# Minibinder variants against a Lewinellaceae bacterial Pleckstrin homology domain-containing protein

Target sequence: METVLFAERQKFNAWWVSVLNIFLFALSLYTYYRLWSIGAGWSGYLAPTGIMLVVIATASVTLRTRITDQTIEAGFSPFLRRRYSRAEVVSAYVRTYDPLLEFGGWGWRFGANGTAFNTMGNQGLQLHLRDGSRLLIGTQQPTLLEQVVKDWMGADAGTVTLPQGPG

Starting binder sequence: SEEEKEEAAAEFTADLIARPLPVIAEVESGKLSDEEVAETLGKLTSTVLAEYLSFLFFFFMGPPDKKNQ

Computed backbone of the complex, before any changes:
Amino acid sequence: METVLFAERQKFNAWWVSVLNIFLFALSLYTYYRLWSIGAGWSGYLAPTGIMLVVIATASVTLRTRITDQTIEAGFSPFLRRRYSRAEVVSAYVRTYDPLLEFGGWGWRFGANGTAFNTMGNQGLQLHLRDGSRLLIGTQQPTLLEQVVKDWMGADAGTVTLPQGPG
Amino acid sequence: SEEEKEEAAAEFTADLIARPLPVIAEVESGKLSDEEVAETLGKLTSTVLAEYLSFLFFFFMGPPDKKNQ
């Protein structure tokens, strides 16, 4: 049985996402109405339905972070999930970062500094994994996450010194 | 830079919003047949869908973890 110690959900709340989704929703409804008014065949509805599905998906995507007593799980629900056991994590700590300088933006990012899962903000949980890879998971609750991770890594987790990425 | 990111998002948003407007005006002019309306809107929505998917794909561009799935 795994006990959940920390859970967080984050959405992409950038203004341009909201504006696009509202507009595309309206465009799809307009297209449905016009196709219905002229008695169009079912195939004409495929593209606007596709737009609707994408709008729904982008509105529903969340960055989920779960820390249990045995694992750290993070990813963009519902299509991406990464799970790491205690044996896989060499160190874990909360730090401030610059998403543009270190990872080139928000989202599912890659770079010389490893992988990042983030949505907004400049604080996150830095993981160093046994295989040498690094993962940063953005958070909006850095103080709580730091305390949970300190306990998760043991009595001295908050004093671990490891190389930081550029930035 | 922050300015480059803001400019890119604004440009994509403006372009994707602006493109349908003249097409809608043509459809509402009353000069197109029912078949032409369906074809025009099909092309418009297919193009918009493809552009949005392309932008989203860029947003989610390839992590190292995919090679190990």

All structures and binding outcomes described here were computed, and none was measured.

## Isoleucine in place of Glu2, phenylalanine in place of Ala38, tryptophan in place of Asp65

Binder Glu2 lay against target Leu100, Ala38 grazed target Leu35, and Asp65 had no consistent partner. The variant was predicted to roughly match the parent sequence, which was retained. Ile2 added target Pro99 and Trp106, and Phe38 settled against target Leu35, Ala40 and Gly44. Extra hydrophobic contact at these sites apparently counted for little.

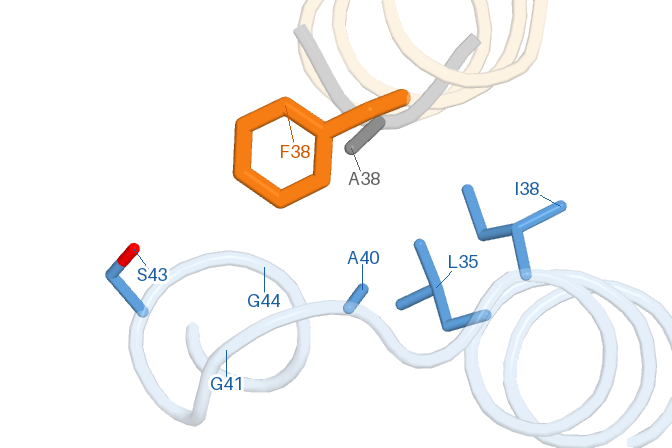
Phenylalanine in place of Ala38 near target Leu35, Ala40 and Gly44, with the old side chain gray, the new one orange and target residues blue. In every panel, a dashed line is a polar contact in that particular model; only those that persist from model to model count as bonds in the text.

## Methionine in place of Thr13, glutamine in place of Leu56, glutamate in place of Phe59

Binder Thr13 contacted target Val19 and Leu20, while Leu56 and Phe59 only skimmed the target. These mutations gave essentially no change in predicted binding and were not kept. Met13 extended to target Trp15 and Trp16, but binder Phe12 left target Leu20, so gains and losses may have cancelled.

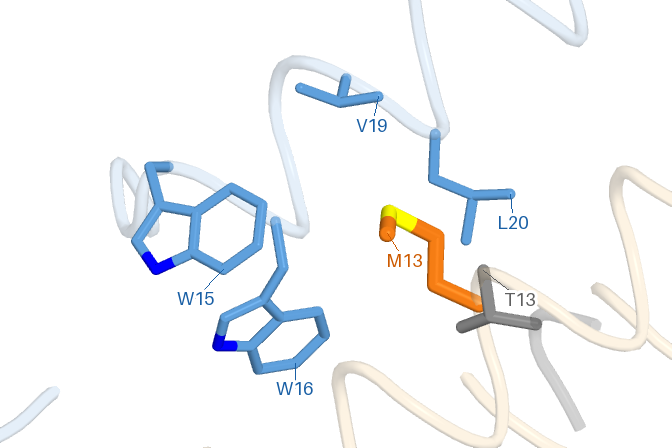
Methionine in place of Thr13, with target Trp15, Trp16, Val19 and Leu20.

## Arginine in place of Lys5, lysine in place of Val48, tyrosine in place of Phe55

Binder Lys5 had no regular partner, Val48 sat against target Leu27 and Ile51, and Phe55 met target Trp16. Predicted binding went down relative to the parent sequence. Tyr55 added target Leu20, but Lys48 made only marginal contact. A charged side chain probably suited that aliphatic patch poorly.

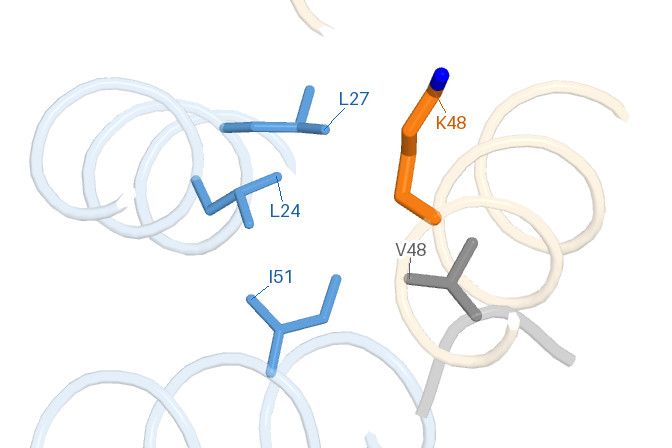
Lysine in place of Val48, with target Leu24, Leu27 and Ile51.

## Aspartate in place of Glu2, aspartate in place of Glu6, alanine in place of Pro64

Binder Glu2 contacted target Leu100, Glu6 brushed target Trp15, and Pro64, in the C-terminal loop, rested on target Phe110. Once mutated, the design became a tighter predicted binder and the new parent sequence. Ala64 met target Phe103 and formed a backbone hydrogen bond with target Phe110, while binder Phe60 and Gly62 bonded to the backbone of target Trp108. Alanine has the amide hydrogen that proline lacks, which may have helped the loop pair with this target strand. Asp2 also reached target Trp106, and no mutation was tested alone.

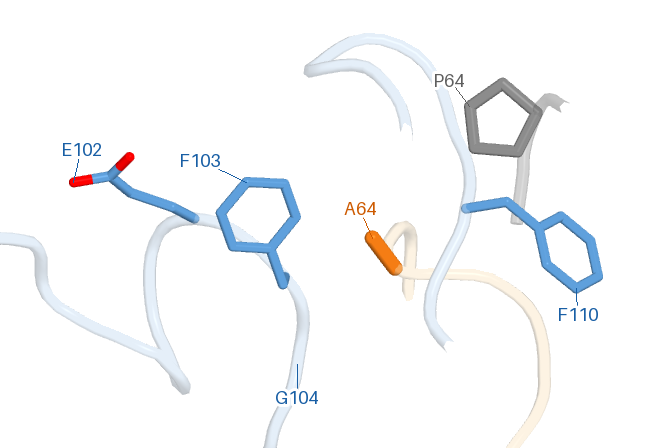
Alanine in place of Pro64 near target Phe103 and Phe110, with the old binder superimposed on the new pose.

## Isoleucine in place of Ala10, tyrosine in place of Val37, leucine in place of Phe59

Binder Ala10 contacted target Trp15, and Val37 target Ile38. Binder Phe59 now lay against target Trp16, its backbone hydrogen-bonded to target Arg109. Predicted affinity decreased sharply relative to the parent sequence. All the mutated positions kept their partners, although binder Phe12 lost target Leu20 and Leu56 lost target Trp16. The contacts did not explain so large a drop.

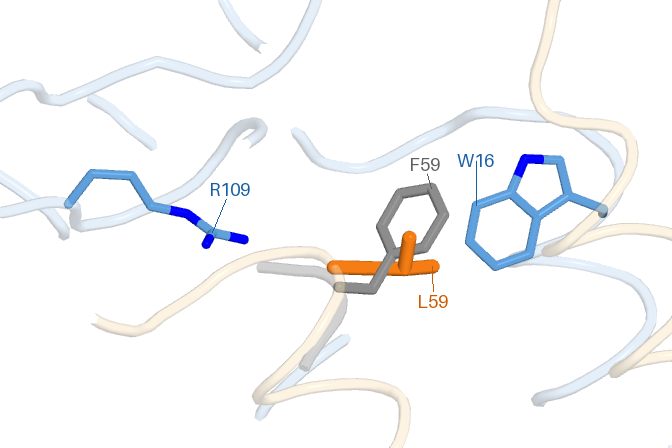
Leucine in place of Phe59, with target Trp16 and Arg109.

## Tyrosine in place of Ser1, alanine in place of Asp34, isoleucine in place of Phe60

Binder Ser1 grazed target Leu100, Asp34 contacted target Ile38, and Phe60 nestled among target Phe12, Trp16 and Val17. Predicted affinity was compromised. Ile60 kept its backbone bond to target Trp108 but lost target Trp16 and Val17, suggesting that it filled this hydrophobic site less well than a phenyl ring.

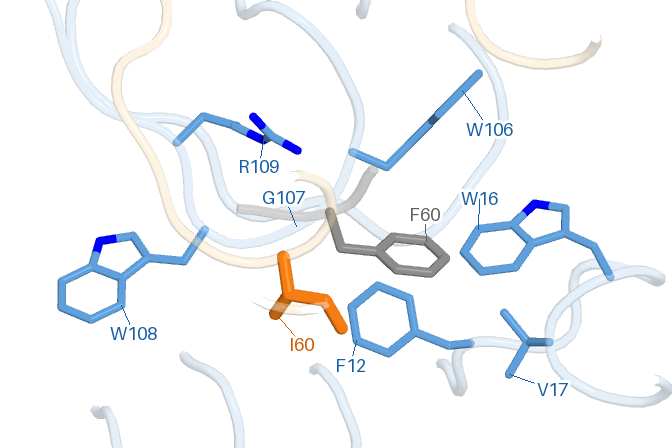
Isoleucine in place of Phe60, with target Phe12, Trp16, Val17 and Trp108.

## Alanine in place of Ser46, glutamate in place of Phe59, isoleucine in place of Met61

Binder Ser46 skimmed target Ala47, Phe59 engaged target Trp16 and Arg109, and loop residue Met61 lay on target Trp108. The variant was predicted to outbind the parent sequence and replaced it. The mutated positions kept their contacts, and binder Thr45 packed against target Pro48. Glu59 may have complemented the positive charge of target Arg109, and β-branched Ile61 may have favored an extended backbone. However, no salt bridge appeared, and Glu59 had earlier been part of a neutral variant, before the loop paired with the target.

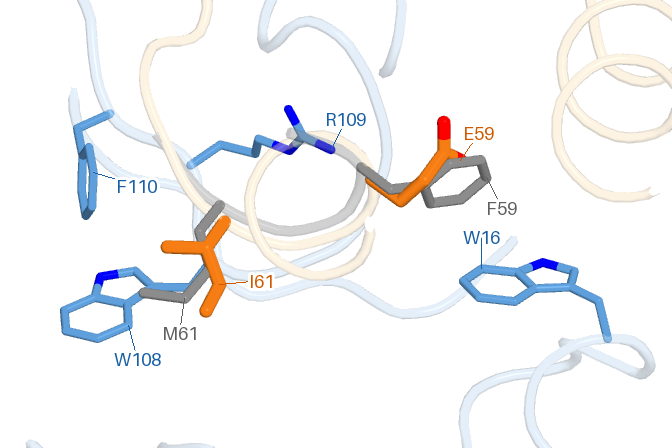
Glutamate in place of Phe59 and isoleucine in place of Met61, with target Trp16, Trp108 and Arg109.

## Glutamate in place of Asp6, alanine in place of Pro22, proline in place of Leu53

Binder Asp6 hydrogen-bonded to target Trp15, Pro22 had no consistent partner, and Leu53 contacted target Val54. Predicted binding was about level with the parent sequence, which was retained. Glu6 preserved the hydrogen bond and Pro53 still met target Val54, which may explain the tolerance.

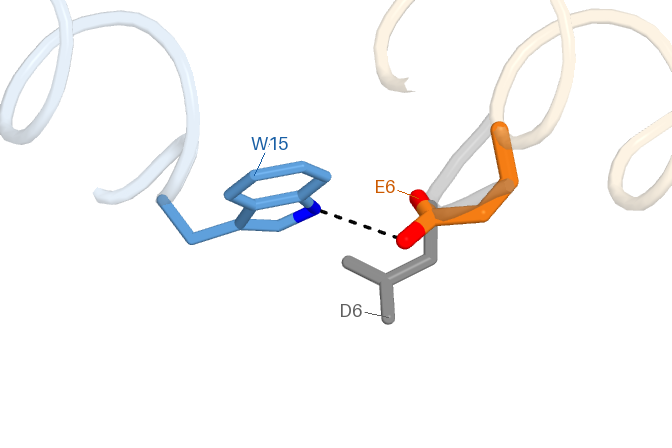
Glutamate in place of Asp6, with target Trp15.

## Leucine in place of Glu28, alanine in place of Tyr52, glutamine in place of Ala64

Binder Glu28 formed a hydrogen bond with target Tyr30 and a salt bridge with target Arg34. Binder Tyr52 covered target Leu20, Leu24 and Val54 and hydrogen-bonded to target Asn21, while Ala64 engaged target Phe103 and Phe110. Predicted binding fell. Leu28 lost the polar bonds, Ala52 lost nearly all contact, and Gln64 lost the backbone bond to target Phe110. Any of these losses could have been responsible.

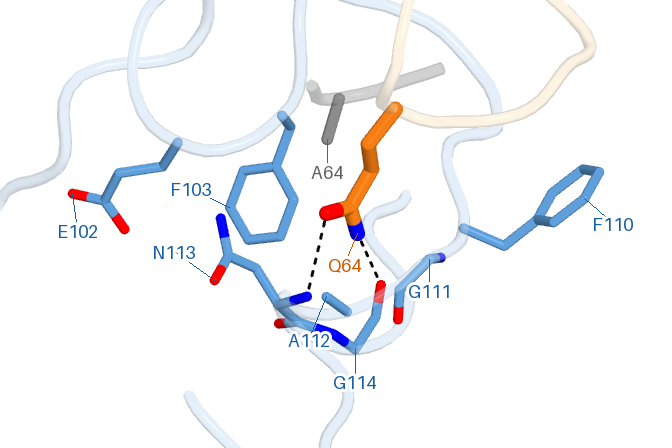
Glutamine in place of Ala64, with target Phe103 and Phe110.

## Methionine in place of Glu28, tyrosine in place of Ala46, histidine in place of Leu56

Binder Glu28 bonded to target Tyr30 and Arg34, Ala46 grazed target Ala47, and Leu56 contacted target Trp16 and Thr58. These mutations produced a weaker predicted binder. Met28 kept only nonpolar contact with target Tyr30, and His56 lost target Trp16. Removal of the carboxylate and of the leucine packing were both plausible causes.

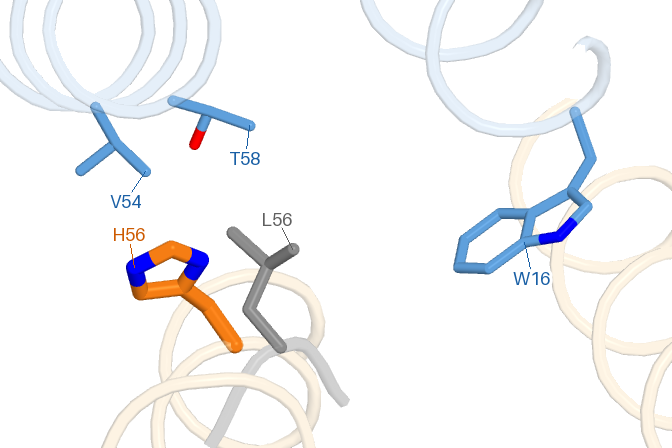
Histidine in place of Leu56, with target Trp16, Val54 and Thr58.

## Glutamate in place of Asp34, phenylalanine in place of Leu44, valine in place of Ile61

Binder Asp34 contacted target Ile38, Leu44 brushed target Leu27, and Ile61 lay on target Trp108. Predicted affinity approximately matched that of the parent sequence, which was retained. Phe44 met target Leu27 more fully, perhaps offsetting the slighter contact of the shorter Val61 with target Trp108.

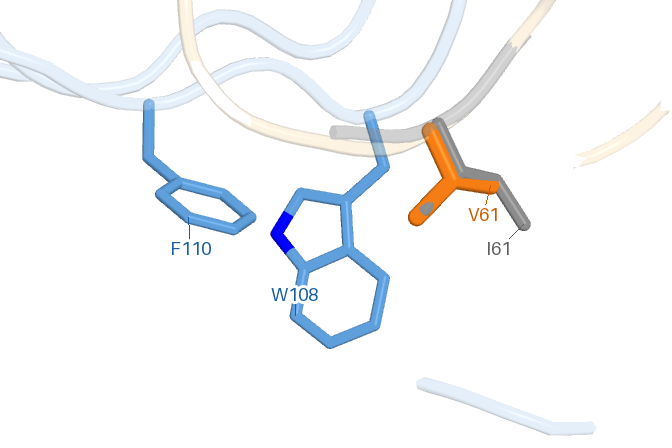
Valine in place of Ile61, with target Trp108 and Phe110.

## Tryptophan in place of Leu44, tyrosine in place of Glu59, tryptophan in place of Phe60

Binder Leu44 skimmed target Leu27, Glu59 engaged target Trp16 and Arg109, and Phe60 sat among target Phe12, Trp16 and Val17. Predicted affinity was severely compromised. These contacts persisted, and Trp60 added target Gly107. Crowding or the lost negative charge may have mattered, but the contacts gave no clear explanation.

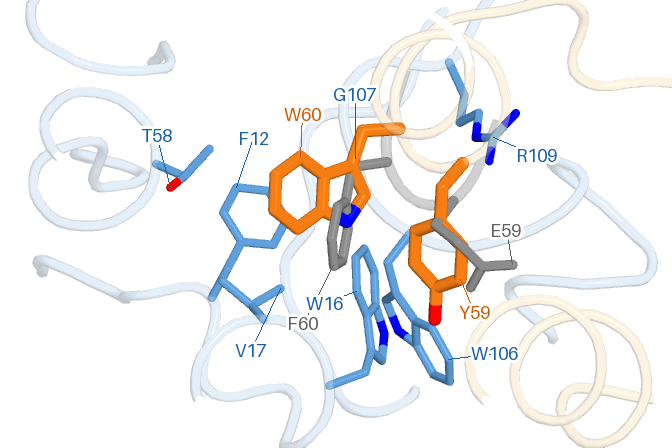
Tryptophan in place of Phe60 and tyrosine in place of Glu59, with target Phe12, Trp16, Val17 and Arg109.

## Glutamate in place of Asp6, proline in place of Ala46, leucine in place of Phe55

Binder Asp6 bonded to target Trp15, Ala46 grazed target Ala47, and Phe55 contacted target Trp16. The variant was predicted to bind about as well as the parent sequence and was not kept. Glu6 retained the hydrogen bond, Pro46 packed against target Ala47, and Leu55 still met target Trp16, so an aromatic ring seemed dispensable at position 55.

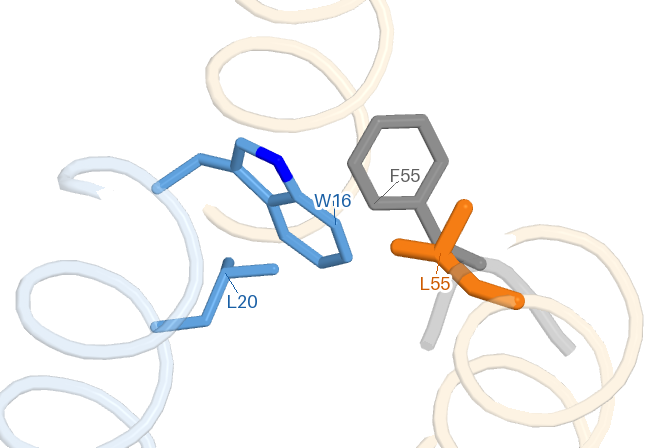
Leucine in place of Phe55, with target Trp16 and Leu20.

## Phenylalanine in place of Thr13, isoleucine in place of Gly42, threonine in place of Leu56

Binder Thr13 contacted target Leu20, Gly42 brushed target Ala47, and Leu56 met target Trp16 and Thr58. The result was a predicted loss of binding. The binder shifted on the target: Phe13 added target Trp16 and Ile42 reached target Gly44, while Thr56 lost its former partners. Added bulk in both helices may have displaced the binder.

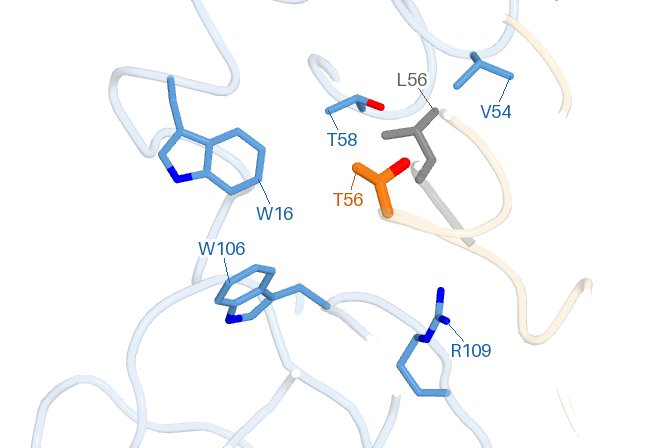
Threonine in place of Leu56, with target Trp16, Thr58, Trp106 and Arg109.

## Arginine in place of Ser1, phenylalanine in place of Asp34, tryptophan in place of Glu59

Binder Ser1 grazed target Leu100, Asp34 contacted target Ile38, and Glu59 engaged target Trp16 and Arg109. Predicted binding was down against the parent sequence. The contacts were unchanged and did not account for this, although the binder had become less negative near target Arg109.

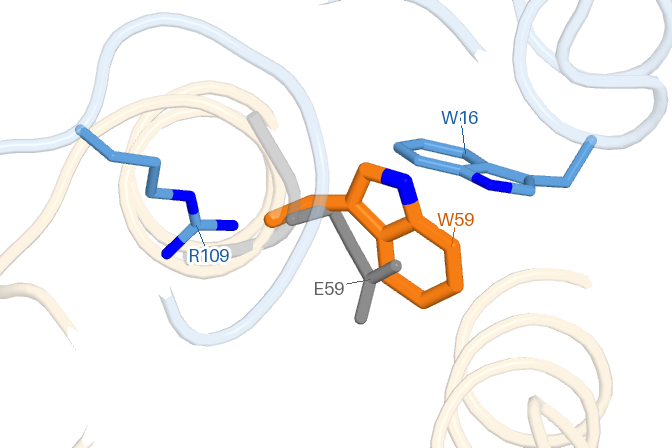
Tryptophan in place of Glu59, with target Trp16 and Arg109.

## Glutamate in place of Thr13, tyrosine in place of Ile17, aspartate in place of Glu28

Binder Thr13 and Ile17 both contacted target Leu20, Ile17 also met target Phe23, and Glu28 engaged target Tyr30 and Arg34. With these mutations the design became a weaker predicted binder. Asp28 kept the polar bonds but no longer packed against target Tyr30. Glu13 and Tyr17 both lost target Leu20, a nonpolar surface that probably disfavored a nearby charge.

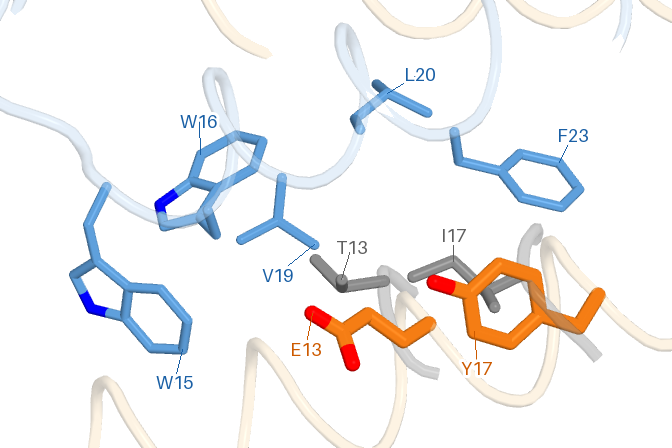
Tyrosine in place of Ile17 and glutamate in place of Thr13, with target Leu20 and Phe23.

## Tryptophan in place of Thr13, phenylalanine in place of Pro20, isoleucine in place of Val48

Binder Thr13 contacted target Leu20, Pro20 met target Phe23 and Leu27, and Val48 met target Leu27 and Ile51. Predicted affinity decreased. Trp13 spread over target Val19, Leu20 and Phe23, but Phe20 and Ile48 lost target Leu27, and binder Leu16 and Ile17 left target Leu20. The larger side chains probably disturbed the close fit between helices.

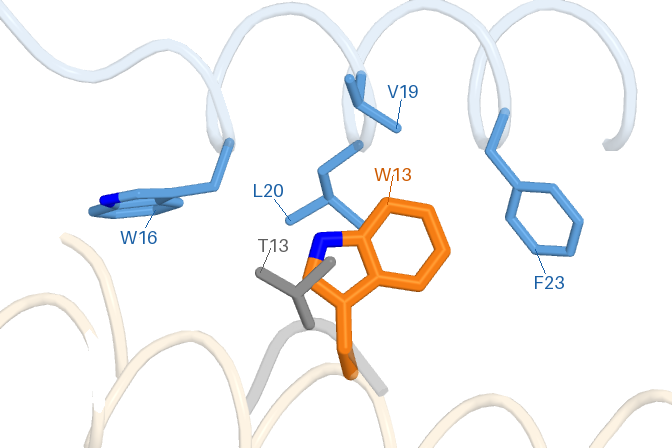
Tryptophan in place of Thr13, with target Val19, Leu20 and Phe23.

## Proline in place of Glu28, isoleucine in place of Leu49, aspartate in place of Glu59

Binder Glu28 bonded to target Tyr30 and Arg34, Leu49 lay against target Gly50 and Ile51, and Glu59 engaged target Trp16 and Arg109. Predicted affinity was greatly compromised. The complex could not be modelled reliably, so new contacts were unknown. Proline removed the carboxylate at position 28 and may have distorted the first helix.

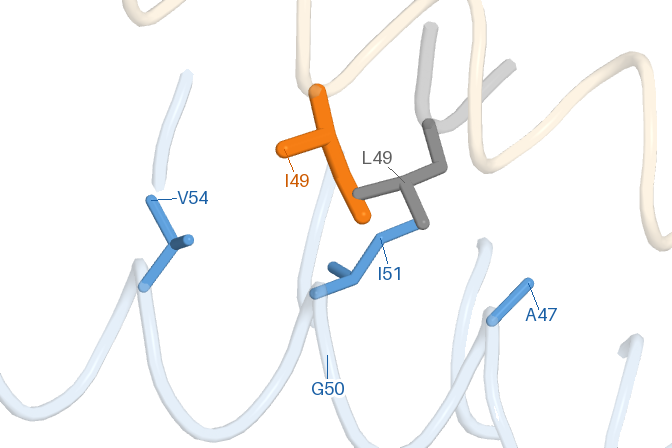
Isoleucine in place of Leu49, with target Gly50, Ile51 and Val54.

## Final design and preferences of the target

The best design carried Asp2, Asp6, Ala46, Glu59, Ile61 and Ala64. Its interface was modelled with confidence, and it was predicted to bind far better than the starting binder.

Final binder sequence: SDEEKDEAAAEFTADLIARPLPVIAEVESGKLSDEEVAETLGKLTATVLAEYLSFLFFEFIGPADKKNQ

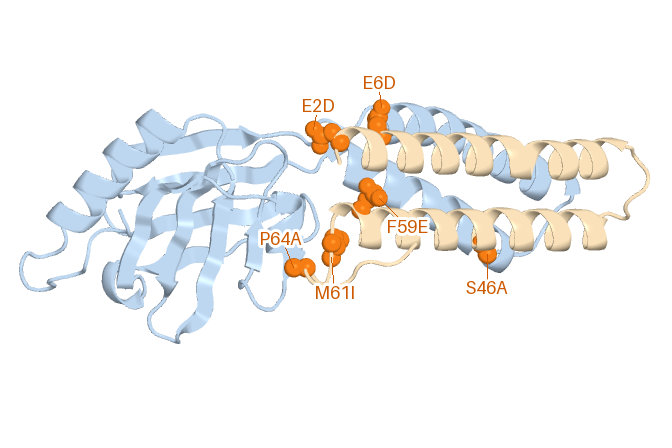
The final complex, with the target pale blue, the binder pale orange and side chains that differ from the start as orange spheres.

Because mutations were made in groups, preferences at single positions remained inferences. The predictions favored closely fitting, largely nonpolar side chains along the target helices: binder Thr13 (or methionine), Ile17, Pro20, Val48 and Leu49 against target Leu20, Phe23, Leu27 and Ile51. They also favored Tyr52, which combined packing with a hydrogen bond to target Asn21, and Glu28, which both packed and bonded at target Tyr30 and Arg34.

Around target Trp16, the predictions favored an acidic residue at binder position 6 to bond with target Trp15, phenylalanine or leucine at 55, leucine at 56, glutamate at 59 and phenylalanine at 60. Beyond these, they favored a loop with isoleucine or valine at 61 and alanine at 64, paired through its backbone with target Trp108 and Phe110.

The changes to avoid, on these predictions, were charges at binder positions 13 and 48, aromatic bulk at 13 and 20, truncation of Tyr52, and replacement of Glu28, Glu59 or Phe60. Larger side chains that merely added contacts brought no predicted gain.